The target is an AbrB/MazE/SpoVT family DNA-binding domain-containing protein from Priestia: MKSTGIECVIREGGRVVIPSKLRSILAIRNKDILEIKKEHETIFLTKHDFVSVSIQEGYWYNPVDSKGRIVIPEDIRIQLNINNRDVLLVYMEDEFLVLKKQVE

The starting binder was an antibody Fv: VH: EVQLVQSGAEVKKPGESLKISCKGSGYTSDLYLVGWVRQMPGKGLEWMGIIFFATELKRYSPSFQGQVTISADKSITTAYLQWSSLKASDTAMYYCARIDLNNYSYKQYWGQGTLVTVSS VL: DIVMTQTPLSSPVTLGQPASISCRSSQSLLTKRGTNDLSWLQQRPGQPPRLLIYKASKRASGVPDRFSGSGAGTDFTLKISRVEAEDVGVYYCMQEAQLPVTFGGGTKVEIK

Folding the sequences together gives this model.
């Protein structure tokens, strides 16, 4: 898991902007569906490829909008106590974008 | 409870256009797929394509690409299947099916079917 | 396209006896997420299809435990431990591992 040195800020409705450089690296485009999973205190996001229509239990699926934003599911935000204006640290691991709530 | 209600049976002639509908109820999220399945008389099931309601992204089976149009109107939770020019070989039962994109359980729902008869 | 081959085409079964339906795929249905994306559908006479089994072996909500699915990769089986009158119909396997979604040809289960 590699740090990107990037921070994301949670906005209204749980929206977070994926920086354009990371979207380019991960080939994430407008209207792509991301698979979202929580493991312990960590949020994993990866592009859902349309090679299949396979839906996995334990995952959330949300679209990327035209401004490169993704909604972090409310269930995840509640479980991790993530609120508006909280900061998430951004890491990368293979095809995954990895988010961790900043701990003070 | 999710329910899918399809439009009524159709009797058409070759060359006519047709748009059939699949209206969902009992769910507020648009995070689901709707697929269309053809069943010709006395035959098995054939997948035609899908639409992701949230993004309106579509994927067609190669056998149906260019033959039909799949669309949606999110404001009334309705998916559509459309032909610009029907053929006698389009005579079949057409089903819509819905798969929810949630993390709790795999849920699949089917409409009652729309019988389309195309005869000269 | 992944070709799905079902056997038998017809399965006449004495009431209360087991039935077994085989489905083979031309390619592995094991996904990168570690699931075998094979479903079994039941279509009773005059009715739309109904999901019985998903992910090869998981029963859908409301499906009796006399229905069970097994298999992995390219070989899958649906078993009905004791066939009841309401089980009459056509059974289809369906793969969701790769677009386009494809179905087996169907197996007609009949009493007698």
């Amino acid at each position: 898991m590699k740090s990107t040195g990037i921070e994301c800020v949670i906005r209204e409705g749980g929206r977070v902007v994926i920086p354009s450089k990371l979207r380019s690296i991960l080939a994430i485009r407008n209207k792509d569906i991301l698979e979202i999973k929580k493991e312990h205190e960590t949020i994993f996001l990866t592009k859902h490829d349309f090679v299949s229509v396979s839906i996995q239990e334990g995952y959330w699926y949300n679209p990327v909008d035209s401004k490169g934003r993704i909604v972090i599911p409310e269930d995840i935000r509640i479980q991790l106590n993530i609120n508006n204006r909280d900061v998430l640290l951004v890491y990368m691991e293979d095809e995954f974008l990895v988010l961790k709530k900043q701990v003070e | 409870e999710v329910q899918l209600v399809q439009s009524g049976a159709e009797v058409k002639k070759p060359g006519e256009s047709l748009k059939i509908s699949c209206k969902g109820s009992g769910y507020t999220s648009d995070l689901y797929l709707v697929g269309w399945v053809r069943q010709m008389p006395g035959k098995g099931l054939e997948w035609m394509g899908i639409i992701f309601f949230a993004t309106e992204l579509k994927r067609y089976s190669p056998s149906f690409q260019g033959q039909v149009t799949i669309s949606a109107d999110k404001s009334i939770t309705t998916a559509y299947l459309q032909w610009s020019s029907l053929k006698a070989s389009d005579t079949a039962m057409y089903y819509c099916a819905r798969i929810d994109l949630n993390n709790y359980s795999y849920k699949q729902y089917w409409g009652q079917g729309t019988l389309v008869t195309v005869s000269s | 396209d992944i070709v799905m081959t079902q056997t038998p085409l017809s399965s006449p079964v004495t009431l209360g006896q087991p039935a077994s339906i085989s489905c083979r795929s031309s390619q592995s249905l094991l996904t990168k997420r570690g699931t075998n994306d094979l479903s079994w559908l039941q279509q009773r006479p005059g009715q739309p299809p109904r999901l019985l089994i998903y992910k090869a072996s998981k029963r859908a909500s409301g499906v009796p435990d006399r229905f069970s699915g097994s298999g992995a990769g390219t070989d899958f089986t649906l078993k009905i431990s004791r066939v009841e009158a309401e089980d009459v119909g056509v059974y289809y396997c369906m793969q969701e591992a790769q677009l386009p979604v494809t179905f087996g040809g169907g197996t007609k289960v009949e009493i007698k």

The site centred on a long target loop running from His48 to Tyr59, flanked by strand residues such as Ile33, Glu35 and Tyr61, and by Asp75 on a helix. Binder residues carry H: or L: for the heavy or light chain, numbered sequentially along each, and target residues have no prefix. All structures and outcomes were computed by comparing predicted interfaces, and none was measured.

The first design was L:Glu96Phe + L:Leu99His, and predicted binding worsened. Both original CDR-L3 residues had rested against Val53, and L:Leu99 had also paired its backbone with Val51. The variant could not be placed reliably, so its contacts offered no explanation.

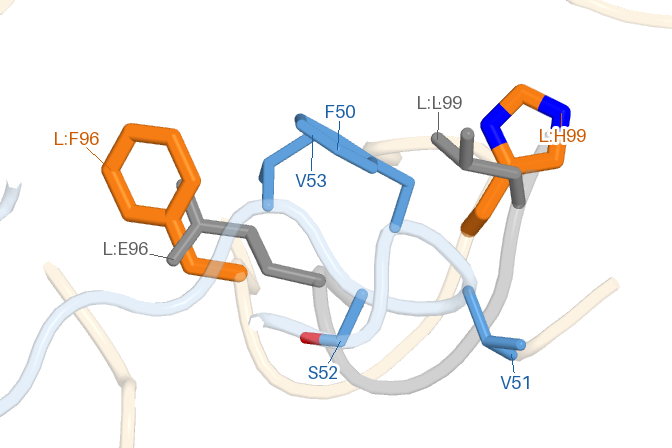
L:Glu96Phe + L:Leu99His is shown near Phe50 to Val53, with old side chains gray, new ones orange and target residues blue. Only one of the repeated predictions is pictured each time, with dashes for its possible hydrogen bonds; some don't hold up in repeat predictions, and the text doesn't count them.

When H:Ile50Ala + H:Leu101Lys was introduced into the starting design, modelled binding was greatly weakened. H:Ile50 had only grazed Val53, whereas H:Leu101 had lain against Ile55 and Tyr61. A charge may be unwelcome on that hydrophobic surface, though no dependable structure emerged to show it.

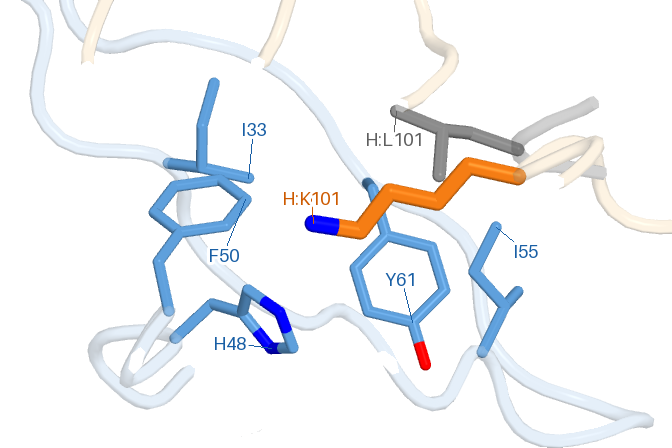
H:Leu101Lys is shown with Phe50, Ile55 and Tyr61.

H:Asn103Pro + L:Leu99Ile made the binder far more potent in prediction and gave the new working design. Both positions kept their backbone hydrogen bonds, to Gly58 and Val51 respectively, and L:Val101 now reached Val53. Proline may have stiffened CDR-H3 against Tyr59 and Trp60, while beta-branched isoleucine may have favored an extended CDR-L3 backbone.

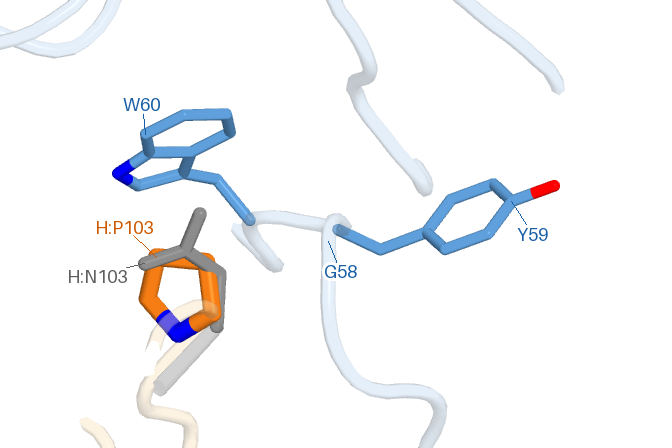
H:Asn103Pro is shown beside Gly58, Tyr59 and Trp60.

Next came L:Glu96Asp + L:Ala97Tyr, for which predicted binding held. New backbone hydrogen bonds to Ser52 and Ser54 seemingly offset lost packing around Val53. Neither substitution was kept.

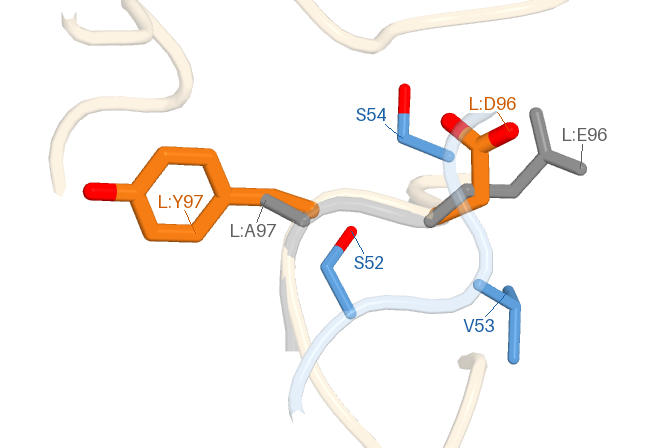
L:Glu96Asp + L:Ala97Tyr appears with Ser52, Val53 and Ser54.

When H:Ser105Lys + L:Arg33Tyr was introduced, computed binding improved, and this became the working design. In CDR-L1, tyrosine replaced the salt bridge to Glu35 with a hydrogen bond and close packing, while still meeting Gln56 and Tyr59. H:105 only brushed Glu57 either way, so the ring seemed the likelier cause, although it was not tested alone.

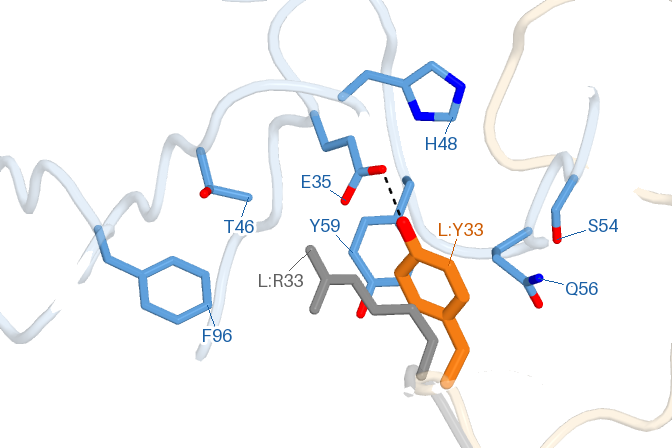
L:Arg33Tyr is drawn among Glu35, Gln56 and Tyr59.

H:Ile99Leu + L:Tyr33Thr left the binder far weaker in prediction than the working design. H:99 stayed against Ile55, but the short threonine lost Glu35, despite bonding to Gln56. Hydrogen bonds from H:Tyr106 and L:Tyr54 to Glu57 also vanished, suggesting a wider shift of the interface.

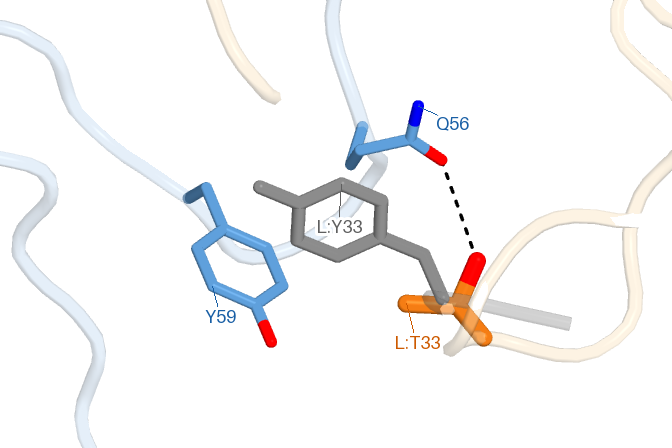
L:Tyr33Thr is shown with Gln56 and Tyr59, the old binder laid onto the new pose.

For H:Leu33Val + L:Glu96Asp, modelled binding held, and the working design stayed. Valine gave up a marginal contact with Val53. Aspartate again exchanged contact with Val53 for a backbone hydrogen bond to Ser52, apparently an even trade.

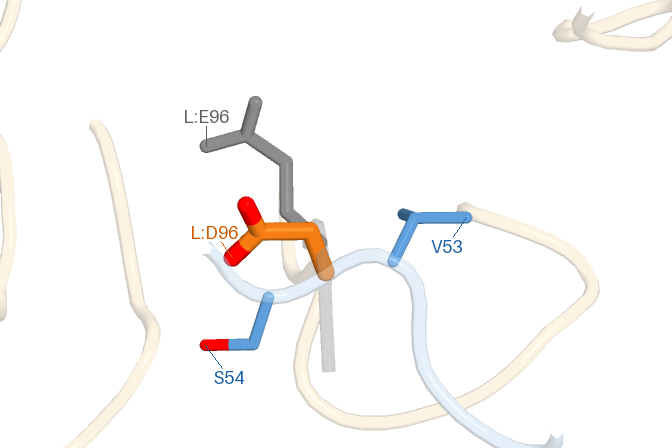
L:Glu96Asp appears beside Val53 and Ser54.

When H:Tyr106Asn + L:Asp37His was introduced, predicted binding fell sharply. H:106 lost its backbone hydrogen bond to Glu57, whereas histidine kept the bond to Ser54 and added one to Gln56. Losing the CDR-H3 ring or the CDR-L1 carboxylate could each have been responsible.

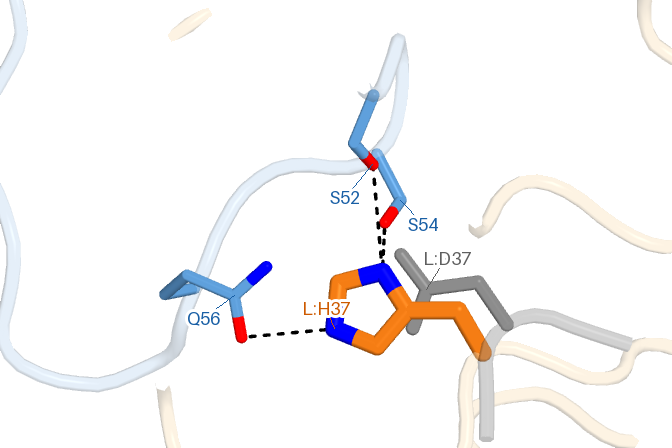
L:Asp37His is shown with Ser52, Ser54 and Gln56.

H:Leu33Phe + L:Glu96Leu rendered the binder more potent in the model, and both were carried forward. The CDR-H1 phenylalanine reached Ile33, Phe50 and Val53, a hydrophobic patch that leucine had merely skimmed. L:Leu96 kept Val53 without placing a charge beside it and paired its backbone with Ser54. Nearby, L:Lys32 gained a salt bridge to Glu35.

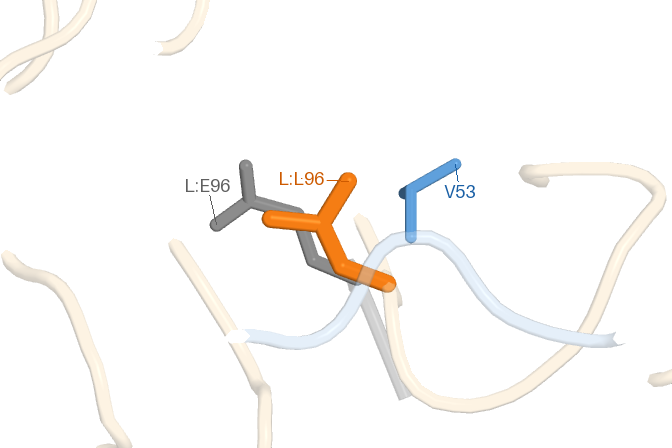
L:Glu96Leu is drawn next to Val53.

With H:Arg59Tyr + H:Tyr104Lys, the consequence was a large predicted loss. The CDR-H2 arginine had lain along Phe50 and bonded to its backbone, but tyrosine found no stable contact. Lysine at H:104 lost the hydrogen bond to Asp75 and formed no salt bridge, despite its complementary charge.

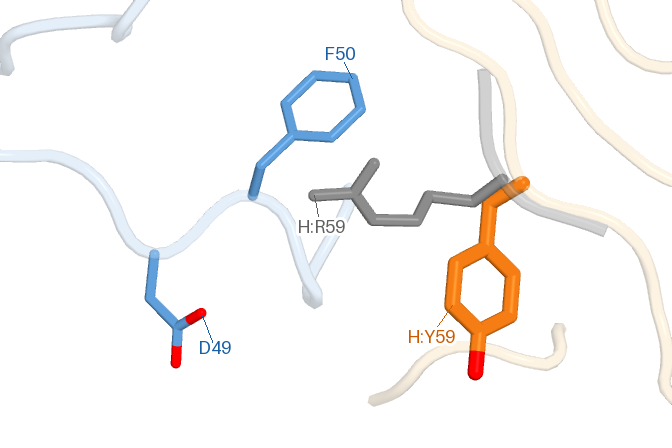
H:Arg59Tyr appears with Asp49 and Phe50.

When L:Tyr33Lys + L:Asp37Gln was introduced, computed binding was much weakened. The tyrosine had by now spread across Ser54, Ile55, Gln56 and Tyr59 and bonded to Tyr61. Lysine paired with Glu35 but otherwise retained only Gln56, and glutamine lost the hydrogen bond to Ser54.

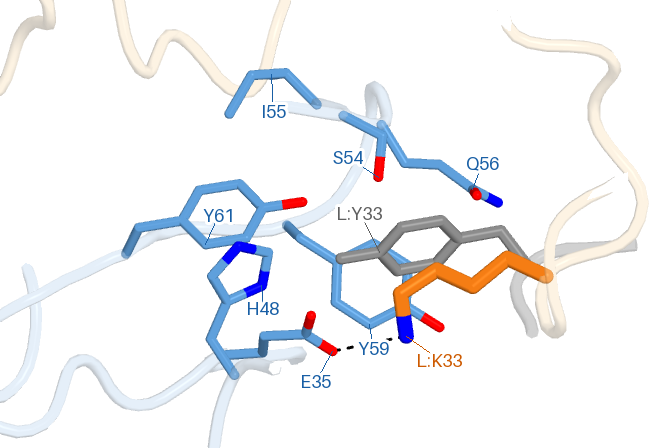
L:Tyr33Lys is shown among Glu35, Gln56, Tyr59 and Tyr61.

H:Asn102Gly + L:Tyr33Arg left the binder about equally potent in prediction and was not adopted. H:102 remained peripheral. Arginine formed salt bridges to Glu35 and Glu95 and lay against Gln56, Tyr59 and Phe96, so its broad, flat guanidinium may have stood in for the ring.

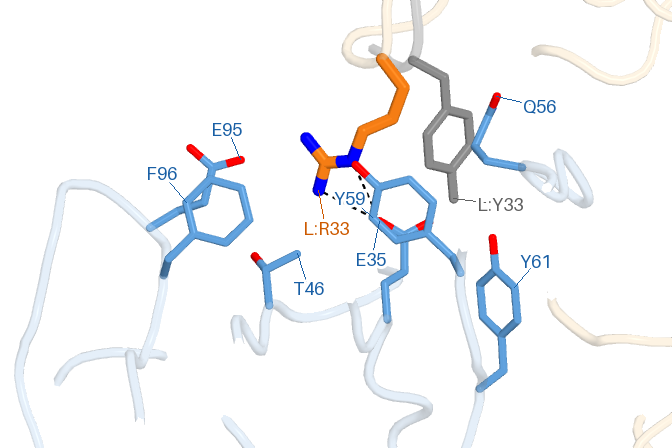
L:Tyr33Arg is drawn with Glu35, Tyr59, Glu95 and Phe96.

In the case of L:Asp37Glu + L:Leu96Met, modelled binding worsened. Glutamate bonded to both Ser54 and Gln56, but methionine, though still on Val53, lost the backbone pairing with Ser54. The heavy chain also shed contacts with Phe50 and Val53, which may have outweighed the gain.

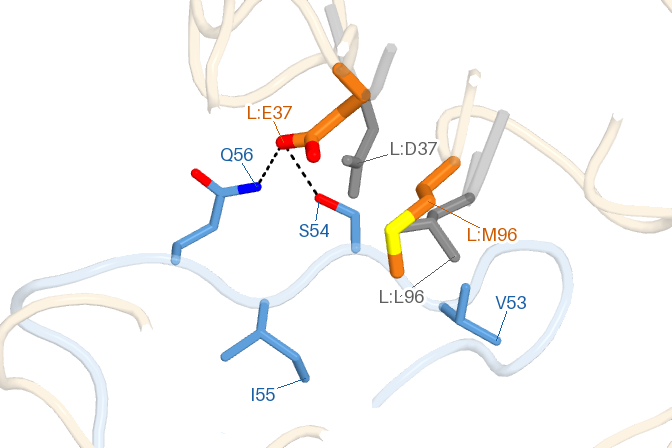
L:Asp37Glu + L:Leu96Met appears alongside Val53 to Gln56.

When H:Pro103Leu + L:Tyr54Asn was introduced, predicted binding dropped steeply. Both positions disengaged: leucine lost proline's hold on Gly58, Tyr59 and Trp60, and the shorter asparagine lost the framework tyrosine's hydrogen bond and packing with Glu57.

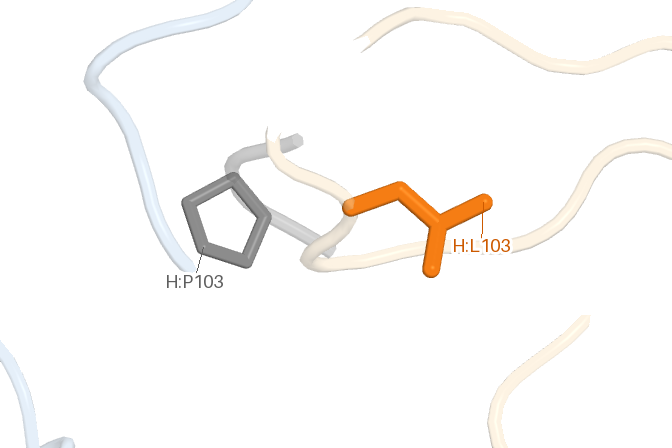
H:Pro103Leu is shown with the old binder laid onto the new pose and no target residue near enough to draw.

H:Leu31Gln + H:Phe33Tyr made the binder less potent in the model. H:31 stayed marginal. Tyrosine bonded to His48 but no longer covered Ile33, and H:Thr55 came away from Lys31 and Pro63, so accommodating the hydroxyl may have displaced CDR-H2.

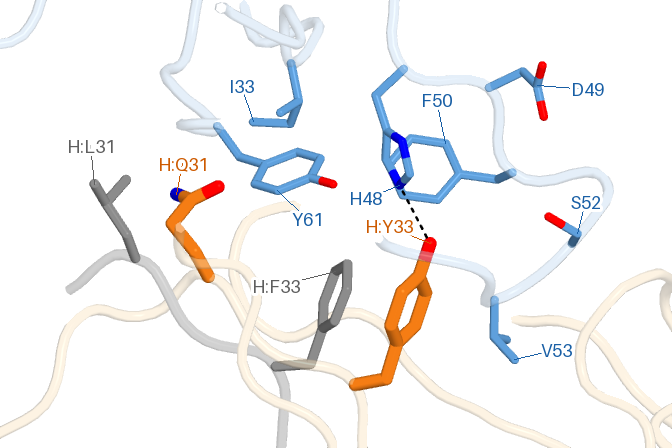
H:Leu31Gln + H:Phe33Tyr is drawn with Ile33, His48, Phe50 and Tyr61.

For H:Leu101Ile + L:Ile99Leu, computed binding declined. H:Ile101 added contact with Ile55, but L:Leu99 lost the contact that isoleucine was making with Phe50. H:Ile50 and H:Arg59 also loosened there, pointing to Phe50 as the probable source of the loss.

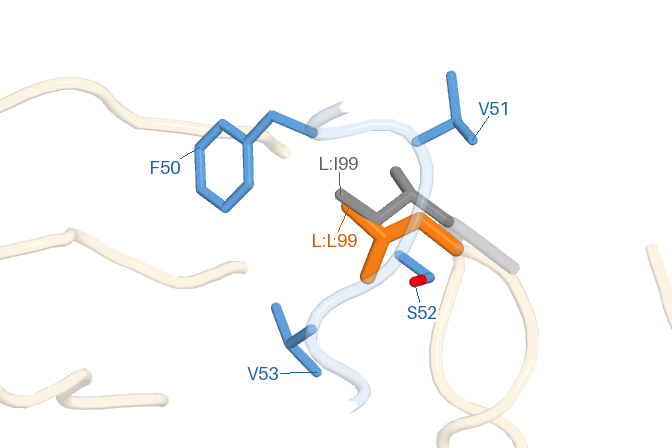
L:Ile99Leu appears beside Phe50 to Val53.

When L:Asp37Glu + L:Ile99Tyr was introduced, predicted binding was weakened. Glutamate again added a bond to Gln56. Tyrosine preserved the backbone pairing with Val51 but lost Phe50, Ser52 and Val53, perhaps being too bulky to settle along the loop.

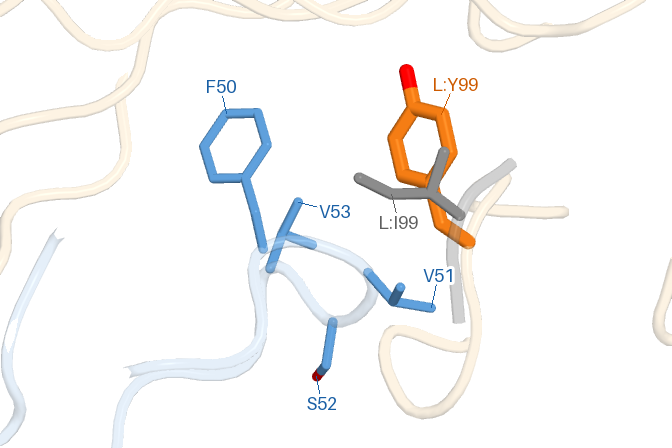
L:Ile99Tyr is shown beside Phe50 to Val53.

The best design overall, predicted to bind far better than the start, carried H:Leu33Phe + H:Asn103Pro + H:Ser105Lys + L:Arg33Tyr + L:Glu96Leu + L:Leu99Ile: VH: EVQLVQSGAEVKKPGESLKISCKGSGYTSDLYFVGWVRQMPGKGLEWMGIIFFATELKRYSPSFQGQVTISADKSITTAYLQWSSLKASDTAMYYCARIDLNPYKYKQYWGQGTLVTVSS VL: DIVMTQTPLSSPVTLGQPASISCRSSQSLLTKYGTNDLSWLQQRPGQPPRLLIYKASKRASGVPDRFSGSGAGTDFTLKISRVEAEDVGVYYCMQLAQIPVTFGGGTKVEIK

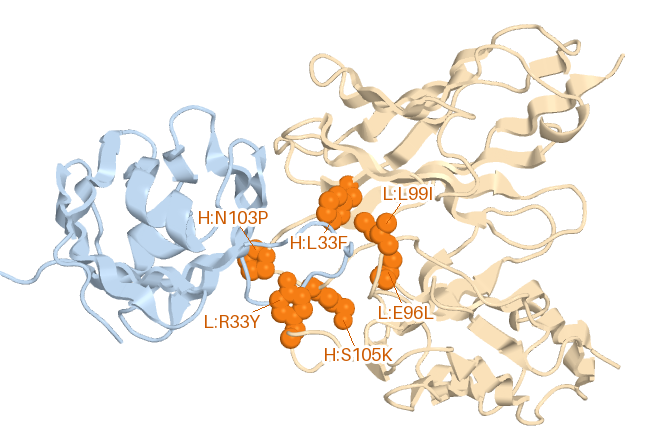
The whole complex shows the target in pale blue and the binder in pale orange, with side chains that differ from the start as orange spheres.

Because substitutions came in pairs, preferences at single positions remain inferences. Around Ile33, Phe50 and Val53, the predictions favored closely fitting hydrophobic side chains: phenylalanine at H:33, leucine at L:96 and isoleucine at L:99, with H:Arg59 holding the backbone of Phe50. Further along the site they favored leucine at H:101, proline at H:103, and tyrosines at H:104 toward Asp75 and at H:106 and L:54 toward Glu57. L:33 was best served by a large planar group that reached Glu35, either tyrosine or arginine, and L:37 by a short aspartate bonded to Ser54.

Designs fared worse in prediction when they replaced L:Asp37, put a ring at L:99, shortened L:33 to threonine, or placed lysine at L:33, H:101 or H:104. Extra hydrogen bonds brought no predicted gain when packing around Phe50 and Val53 was lost in exchange.